Client: What surface does this minibinder cover on the C-terminal domain of the Bacteroidales cell division protein FtsZ?

The target is: MNNGITIWNGYPVHGDIKELDRIIESEDLIKLDKDDVVSVLSTEGESYVTSGVNADLVEAFNEAVNALPCKVDKVDELLIDFCFGNRQPKMSEFSSIKGPLSEANPDINIMWGISSDESLGDSYKVVLVASVKA

The starting binder is: SIEEEIKEKVKEFFKKNPSLEEVKKLLKELFIKYPKYFIIILKYFKKFSKGKFFQDLLKIDYPPDN

Consultant: A largely hydrophobic patch formed by strands, a helix and neighbouring loops, met mainly by the binder's third and fourth helices and its tail. Structures and effects alike are computed, not measured, with each outcome reflecting how a predicted interface is rated.

Client: Is the design with binder Asp65 to Trp better, worse or the same as the start?

Consultant: About the same in prediction, so the start remains the current lead. This tail position loses its contact with target Lys90 and its hydrogen bonds to Ser92, leaving tryptophan grazing Met91. New contacts elsewhere may compensate.

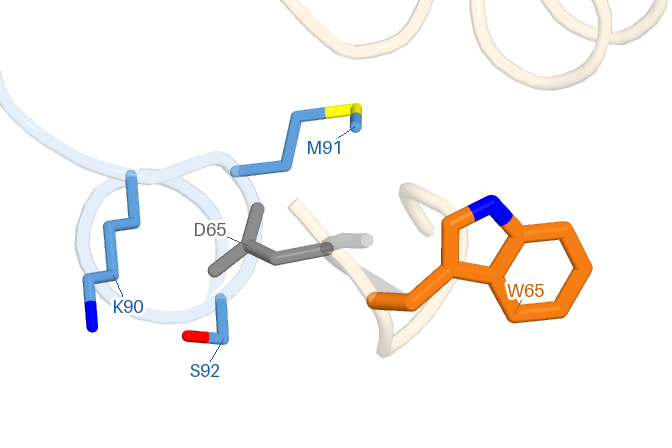
Asp65 to Trp, with the old side chain gray, the new orange, and target Lys90, Met91 and Ser92 blue. Throughout, dashed lines are the polar contacts of just the one model drawn; some don't hold up in repeat predictions, and the text doesn't count them.

Client: Do Ile39 to Ala, Leu42 to Glu and Phe54 to Leu together impair binding?

Consultant: Yes, predicted binding is severely impaired, and the binder cannot be placed reliably. The original residues cover target Leu29, Ile110 and Trp112. Trimming hydrophobic side chains and adding charge probably suits that surface poorly, but no single substitution can be blamed.

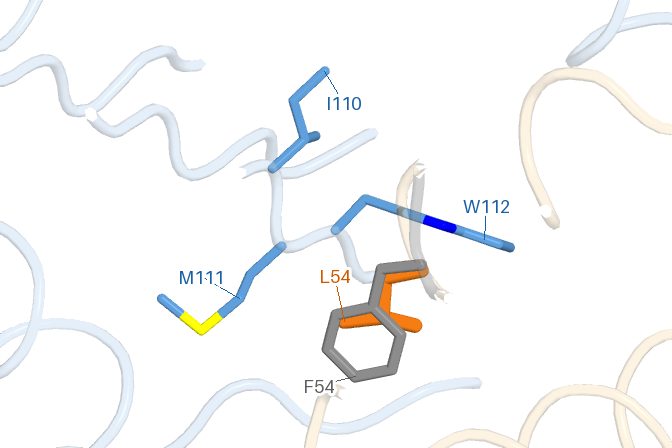
Phe54 to Leu beside target Ile110, Met111 and Trp112.

Client: What does Leu42 to Met do to the strength of the complex?

Consultant: It is predicted to weaken it, leaving the binding geometry uncertain. Leucine, in the third helix, rests against target Trp112, and its branched shape may fit better than flexible methionine.

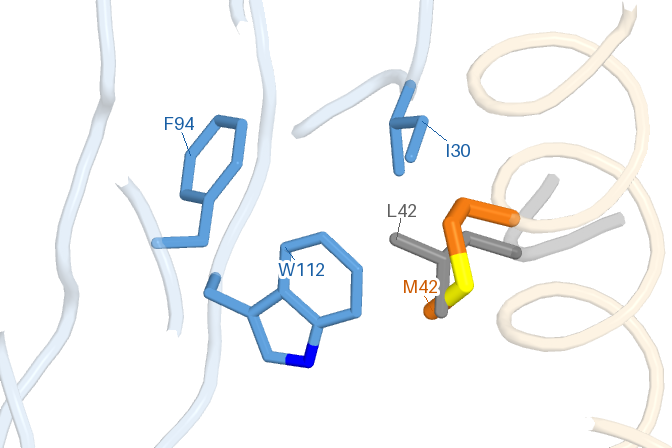
Leu42 to Met near target Ile30, Phe94 and Trp112.

Client: With Gln55 to Leu, Leu57 to Asp and Pro63 to Phe, does the design bind more tightly than the current lead?

Consultant: No, less tightly in prediction, with no dependable placement. Leucine cannot reproduce glutamine's side-chain hydrogen bond to the backbone of target Ile108, and aspartate puts charge where leucine meets target Trp112. Either could hurt, as could replacing the proline, although it has no stable contact.

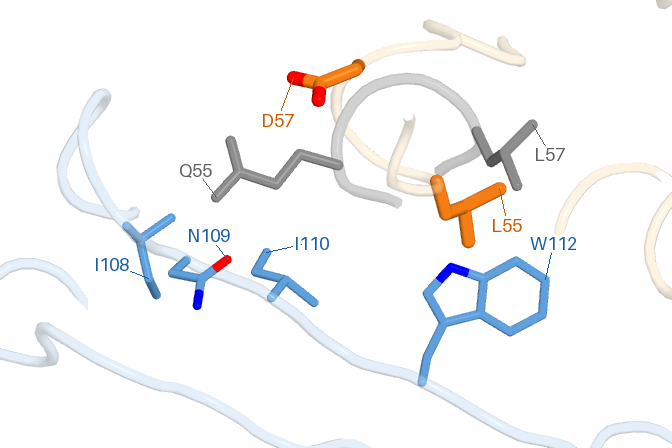
Gln55 to Leu and Leu57 to Asp, overlaid on the earlier pose, with target Ile108, Ile110 and Trp112.

Client: Is Phe54 to Ile better, worse or the same for binding?

Consultant: Much the same, as modelled. This fourth-helix position keeps its packing and backbone hydrogen bond with target Trp112 but loses Ile110, suggesting that the aromatic ring is dispensable.

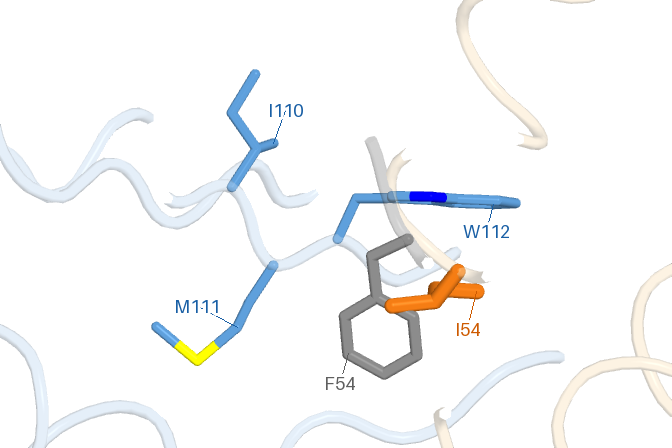
Phe54 to Ile beside target Ile110, Met111 and Trp112.

Client: Does Phe54 to Asp impair binding?

Consultant: No, it improves predicted binding and becomes the current lead. The ring's packing on target Ile110 and Trp112 disappears, while the backbone bond to Trp112 survives. Binder Ile39, Lys46 and Leu58 gain packing, which may help, though the contacts do not fully explain the improvement.

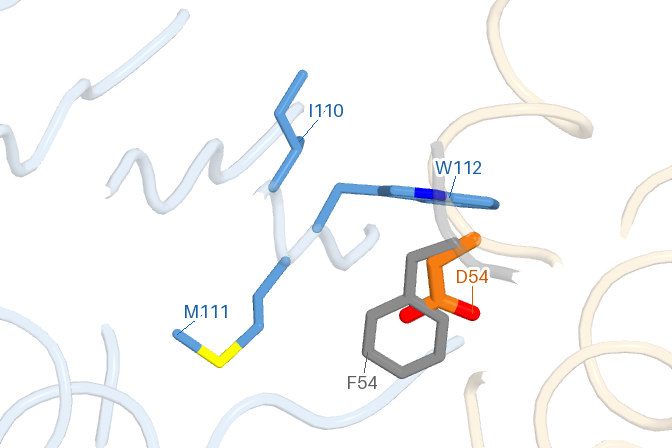
Phe54 to Asp beside target Ile110, Met111 and Trp112.

Client: What does Phe38 to Glu do to the strength of the complex?

Consultant: Nothing notable is predicted. This third-helix position gives up target Phe94 but still touches Met91 and now hydrogen-bonds to its backbone. That bond may offset the lost hydrophobic packing.

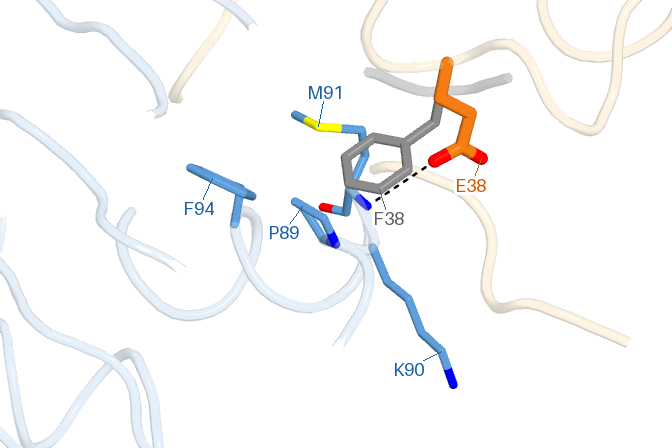
Phe38 to Glu with target Pro89, Lys90, Met91 and Phe94.

Client: Does the Phe38 to Trp design bind more tightly than the current lead?

Consultant: Yes, far more tightly in prediction, so Trp38 is carried forward with Asp54. It keeps target Met91 and Phe94 and also reaches Pro89 and Lys90. The larger ring probably covers this junction of loop and helix more completely.

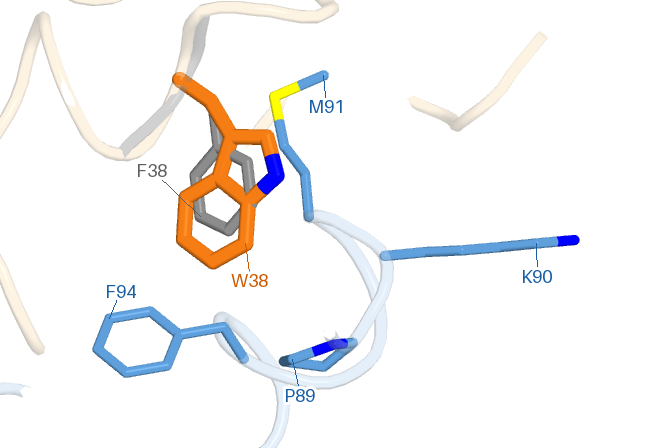
Phe38 to Trp with target Pro89, Lys90, Met91 and Phe94.

Client: Is Gln55 to Met better, worse or the same as that design?

Consultant: About the same by computation, so glutamine stays. Methionine exchanges the hydrogen bond to target Ile108 for packing against it and retains Ile110, apparently an even trade.

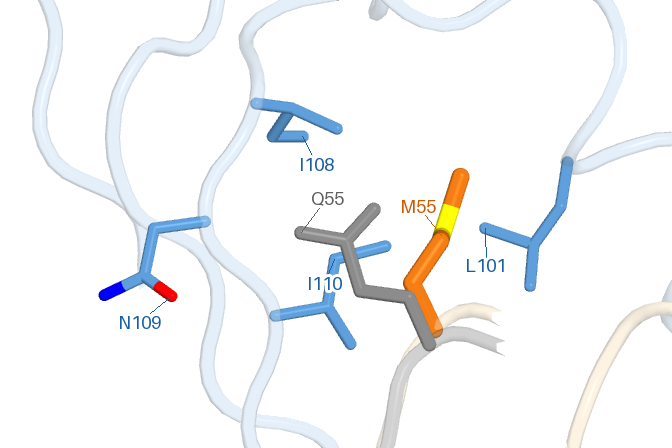
Gln55 to Met near target Leu101, Ile108 and Ile110.

Client: Does Asp65 to His impair binding?

Consultant: Yes, predicted binding suffers. In the current lead, aspartate hydrogen-bonds to target Ser92 and the backbones of Met91 and Ser92, whereas histidine only brushes Met91. A carboxylate suits the start of a helix, but tryptophan's neutral result on the starting binder suggests that its value depends on context.

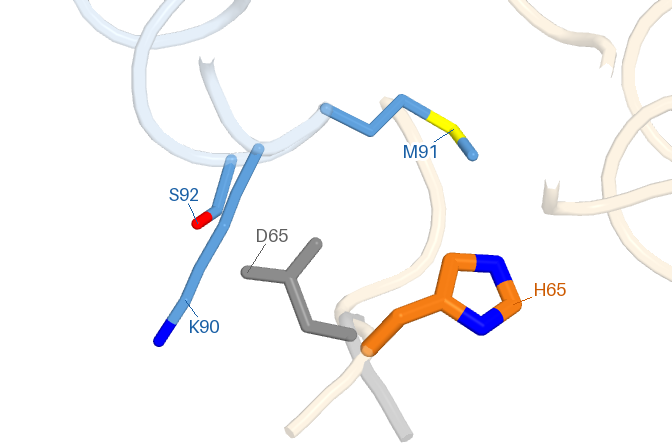
Asp65 to His beside target Lys90, Met91 and Ser92.

Client: What does Ile39 to Asn do to the strength of the complex?

Consultant: It greatly weakens the modelled complex, and no trustworthy arrangement emerges. From the third helix, isoleucine nestles against target Leu29, Ile30 and Ile114. Asparagine is similar in size, but its polar amide probably lacks partners among those hydrocarbons.

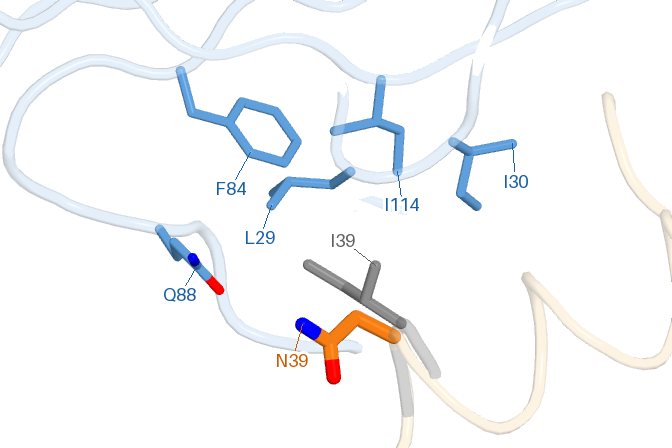
Ile39 to Asn, overlaid on the earlier pose, with target Leu29, Ile30 and Ile114.

Client: Do Trp38 to Tyr, Leu58 to Ile and Asp61 to Ala give tighter binding?

Consultant: No, much looser binding is expected, with the binder's position unresolved. The ring at 38 shrinks, and alanine cannot keep the salt bridge to target Lys98. Isoleucine also reshapes a side chain lodged among target Phe82, Phe94, Leu101 and Trp112. Their individual costs cannot be separated.

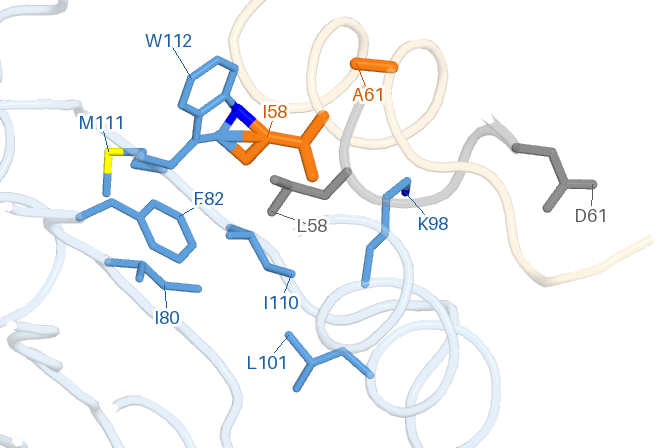
Leu58 to Ile and Asp61 to Ala with target Phe82, Lys98, Leu101 and Trp112.

Client: Is Tyr62 to Arg better, worse or the same as the current lead?

Consultant: Worse in prediction. This tail residue still meets target Met91 and Ser95 but loses Phe94. An aromatic ring plausibly suits that partly hydrophobic helix face better than a flexible, charged chain.

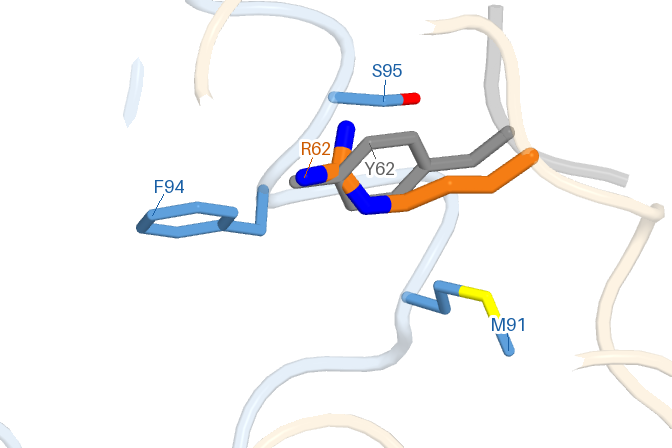
Tyr62 to Arg beside target Met91, Phe94 and Ser95.

Client: Do Pro35 to Ala, Ile39 to Tyr and Asp54 to Gln impair binding?

Consultant: Yes, predicted binding falls sharply. Tyrosine touches target Leu29 and Gln88 but loses Ile30 and Ile114, perhaps being too bulky. Alanine makes no lasting contact, and glutamine adds target Met111. Binder Lys46 also shifts its hydrogen bond from target Trp112 to Lys31. Any of the substitutions could contribute.

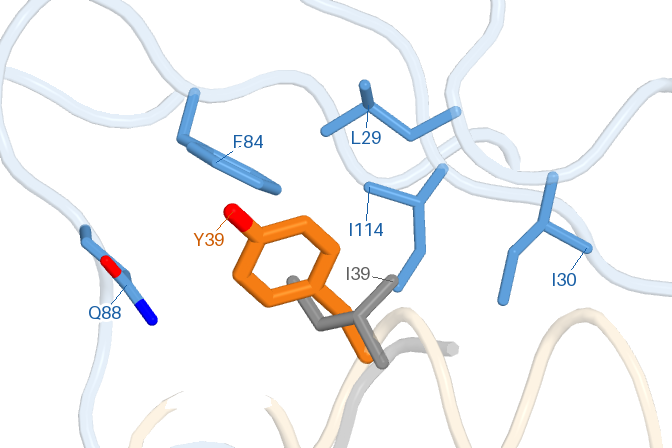
Ile39 to Tyr with target Leu29, Ile30, Gln88 and Ile114.

Client: What does Lys46 to Val do to the strength of the complex?

Consultant: It is expected to weaken it. Valine, in the third helix, still touches target Ile30 and Trp112 but cannot donate lysine's hydrogen bond to the Trp112 backbone. That loss, along with reduced packing by binder Ile39, is a likely explanation.

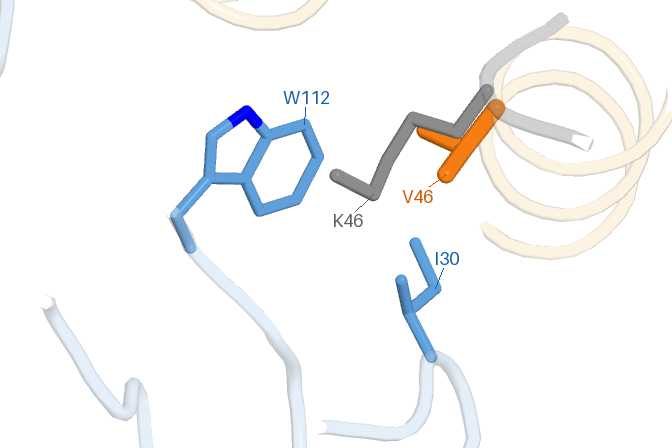
Lys46 to Val beside target Ile30 and Trp112.

Client: Does the Tyr62 to His design bind more tightly than the current lead?

Consultant: No, less tightly, as modelled. Histidine retains target Met91 but loses Phe94 and Ser95. As with arginine, the missing Phe94 contact may matter, and a smaller, more polar ring seems insufficient.

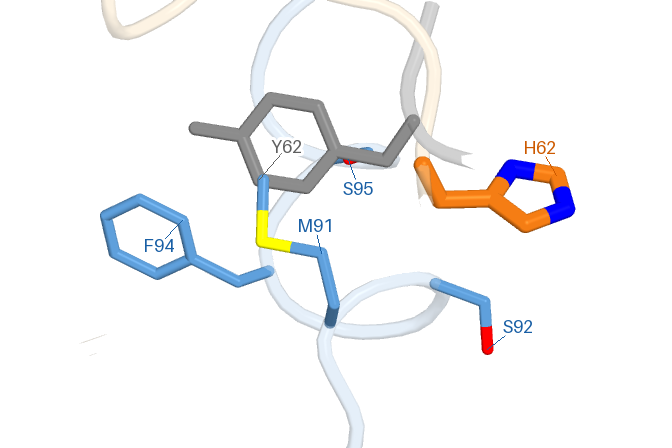
Tyr62 to His near target Met91, Phe94 and Ser95.

Client: Are Gln55 to Lys, Lys59 to Tyr and Ile60 to Phe together better, worse or the same?

Consultant: Better in prediction, and all three are kept. Binder Lys55 preserves the contacts with target Ile108 and Ile110 and adds a hydrogen bond to the Pro106 backbone. The other two positions go from glancing to firm contact: Tyr59 lies against target Leu101 and bonds to its backbone, while the backbone of Phe60 bonds to target Lys98. The gain cannot be assigned to any one.

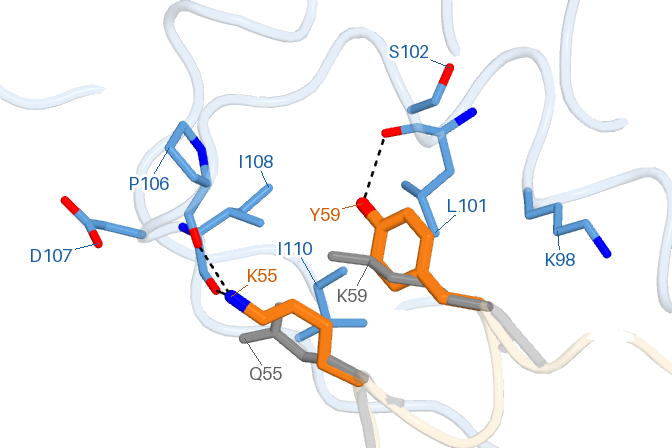
Gln55 to Lys and Lys59 to Tyr with target Lys98, Leu101, Pro106, Ile108 and Ile110.

Client: Which design ranks highest overall?

Consultant: The one combining Phe38 to Trp, Phe54 to Asp, Gln55 to Lys, Lys59 to Tyr and Ile60 to Phe. It is predicted to bind far better than the start, with a confidently modelled interface.

Its sequence is: SIEEEIKEKVKEFFKKNPSLEEVKKLLKELFIKYPKYWIIILKYFKKFSKGKFDKDLLYFDYPPDN

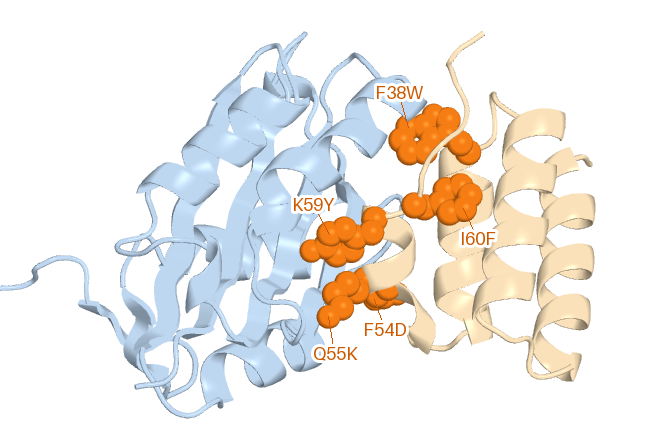
The whole final complex, with the target pale blue, the binder pale orange and side chains differing from the start as orange spheres.

Client: So what does this target want from a binder?

Consultant: The predictions favor a closely fitted hydrophobic core: tryptophan at binder position 38 over target Pro89, Met91 and Phe94, isoleucine at 39, leucine at 42 and tyrosine at 62. Binder Leu57 and Leu58 also cover target Trp112, though neither is varied alone.

Around that core, they favor polar side chains that reach the target's backbone, notably binder Lys46 and Asp65. Aspartate does best at 54, Lys55, Tyr59 and Phe60 help as a set, and Asp61 supplies a salt bridge of unknown individual worth. They argue against a polar amide at 39, methionine at 42, valine at 46, arginine or histidine at 62, and histidine at 65.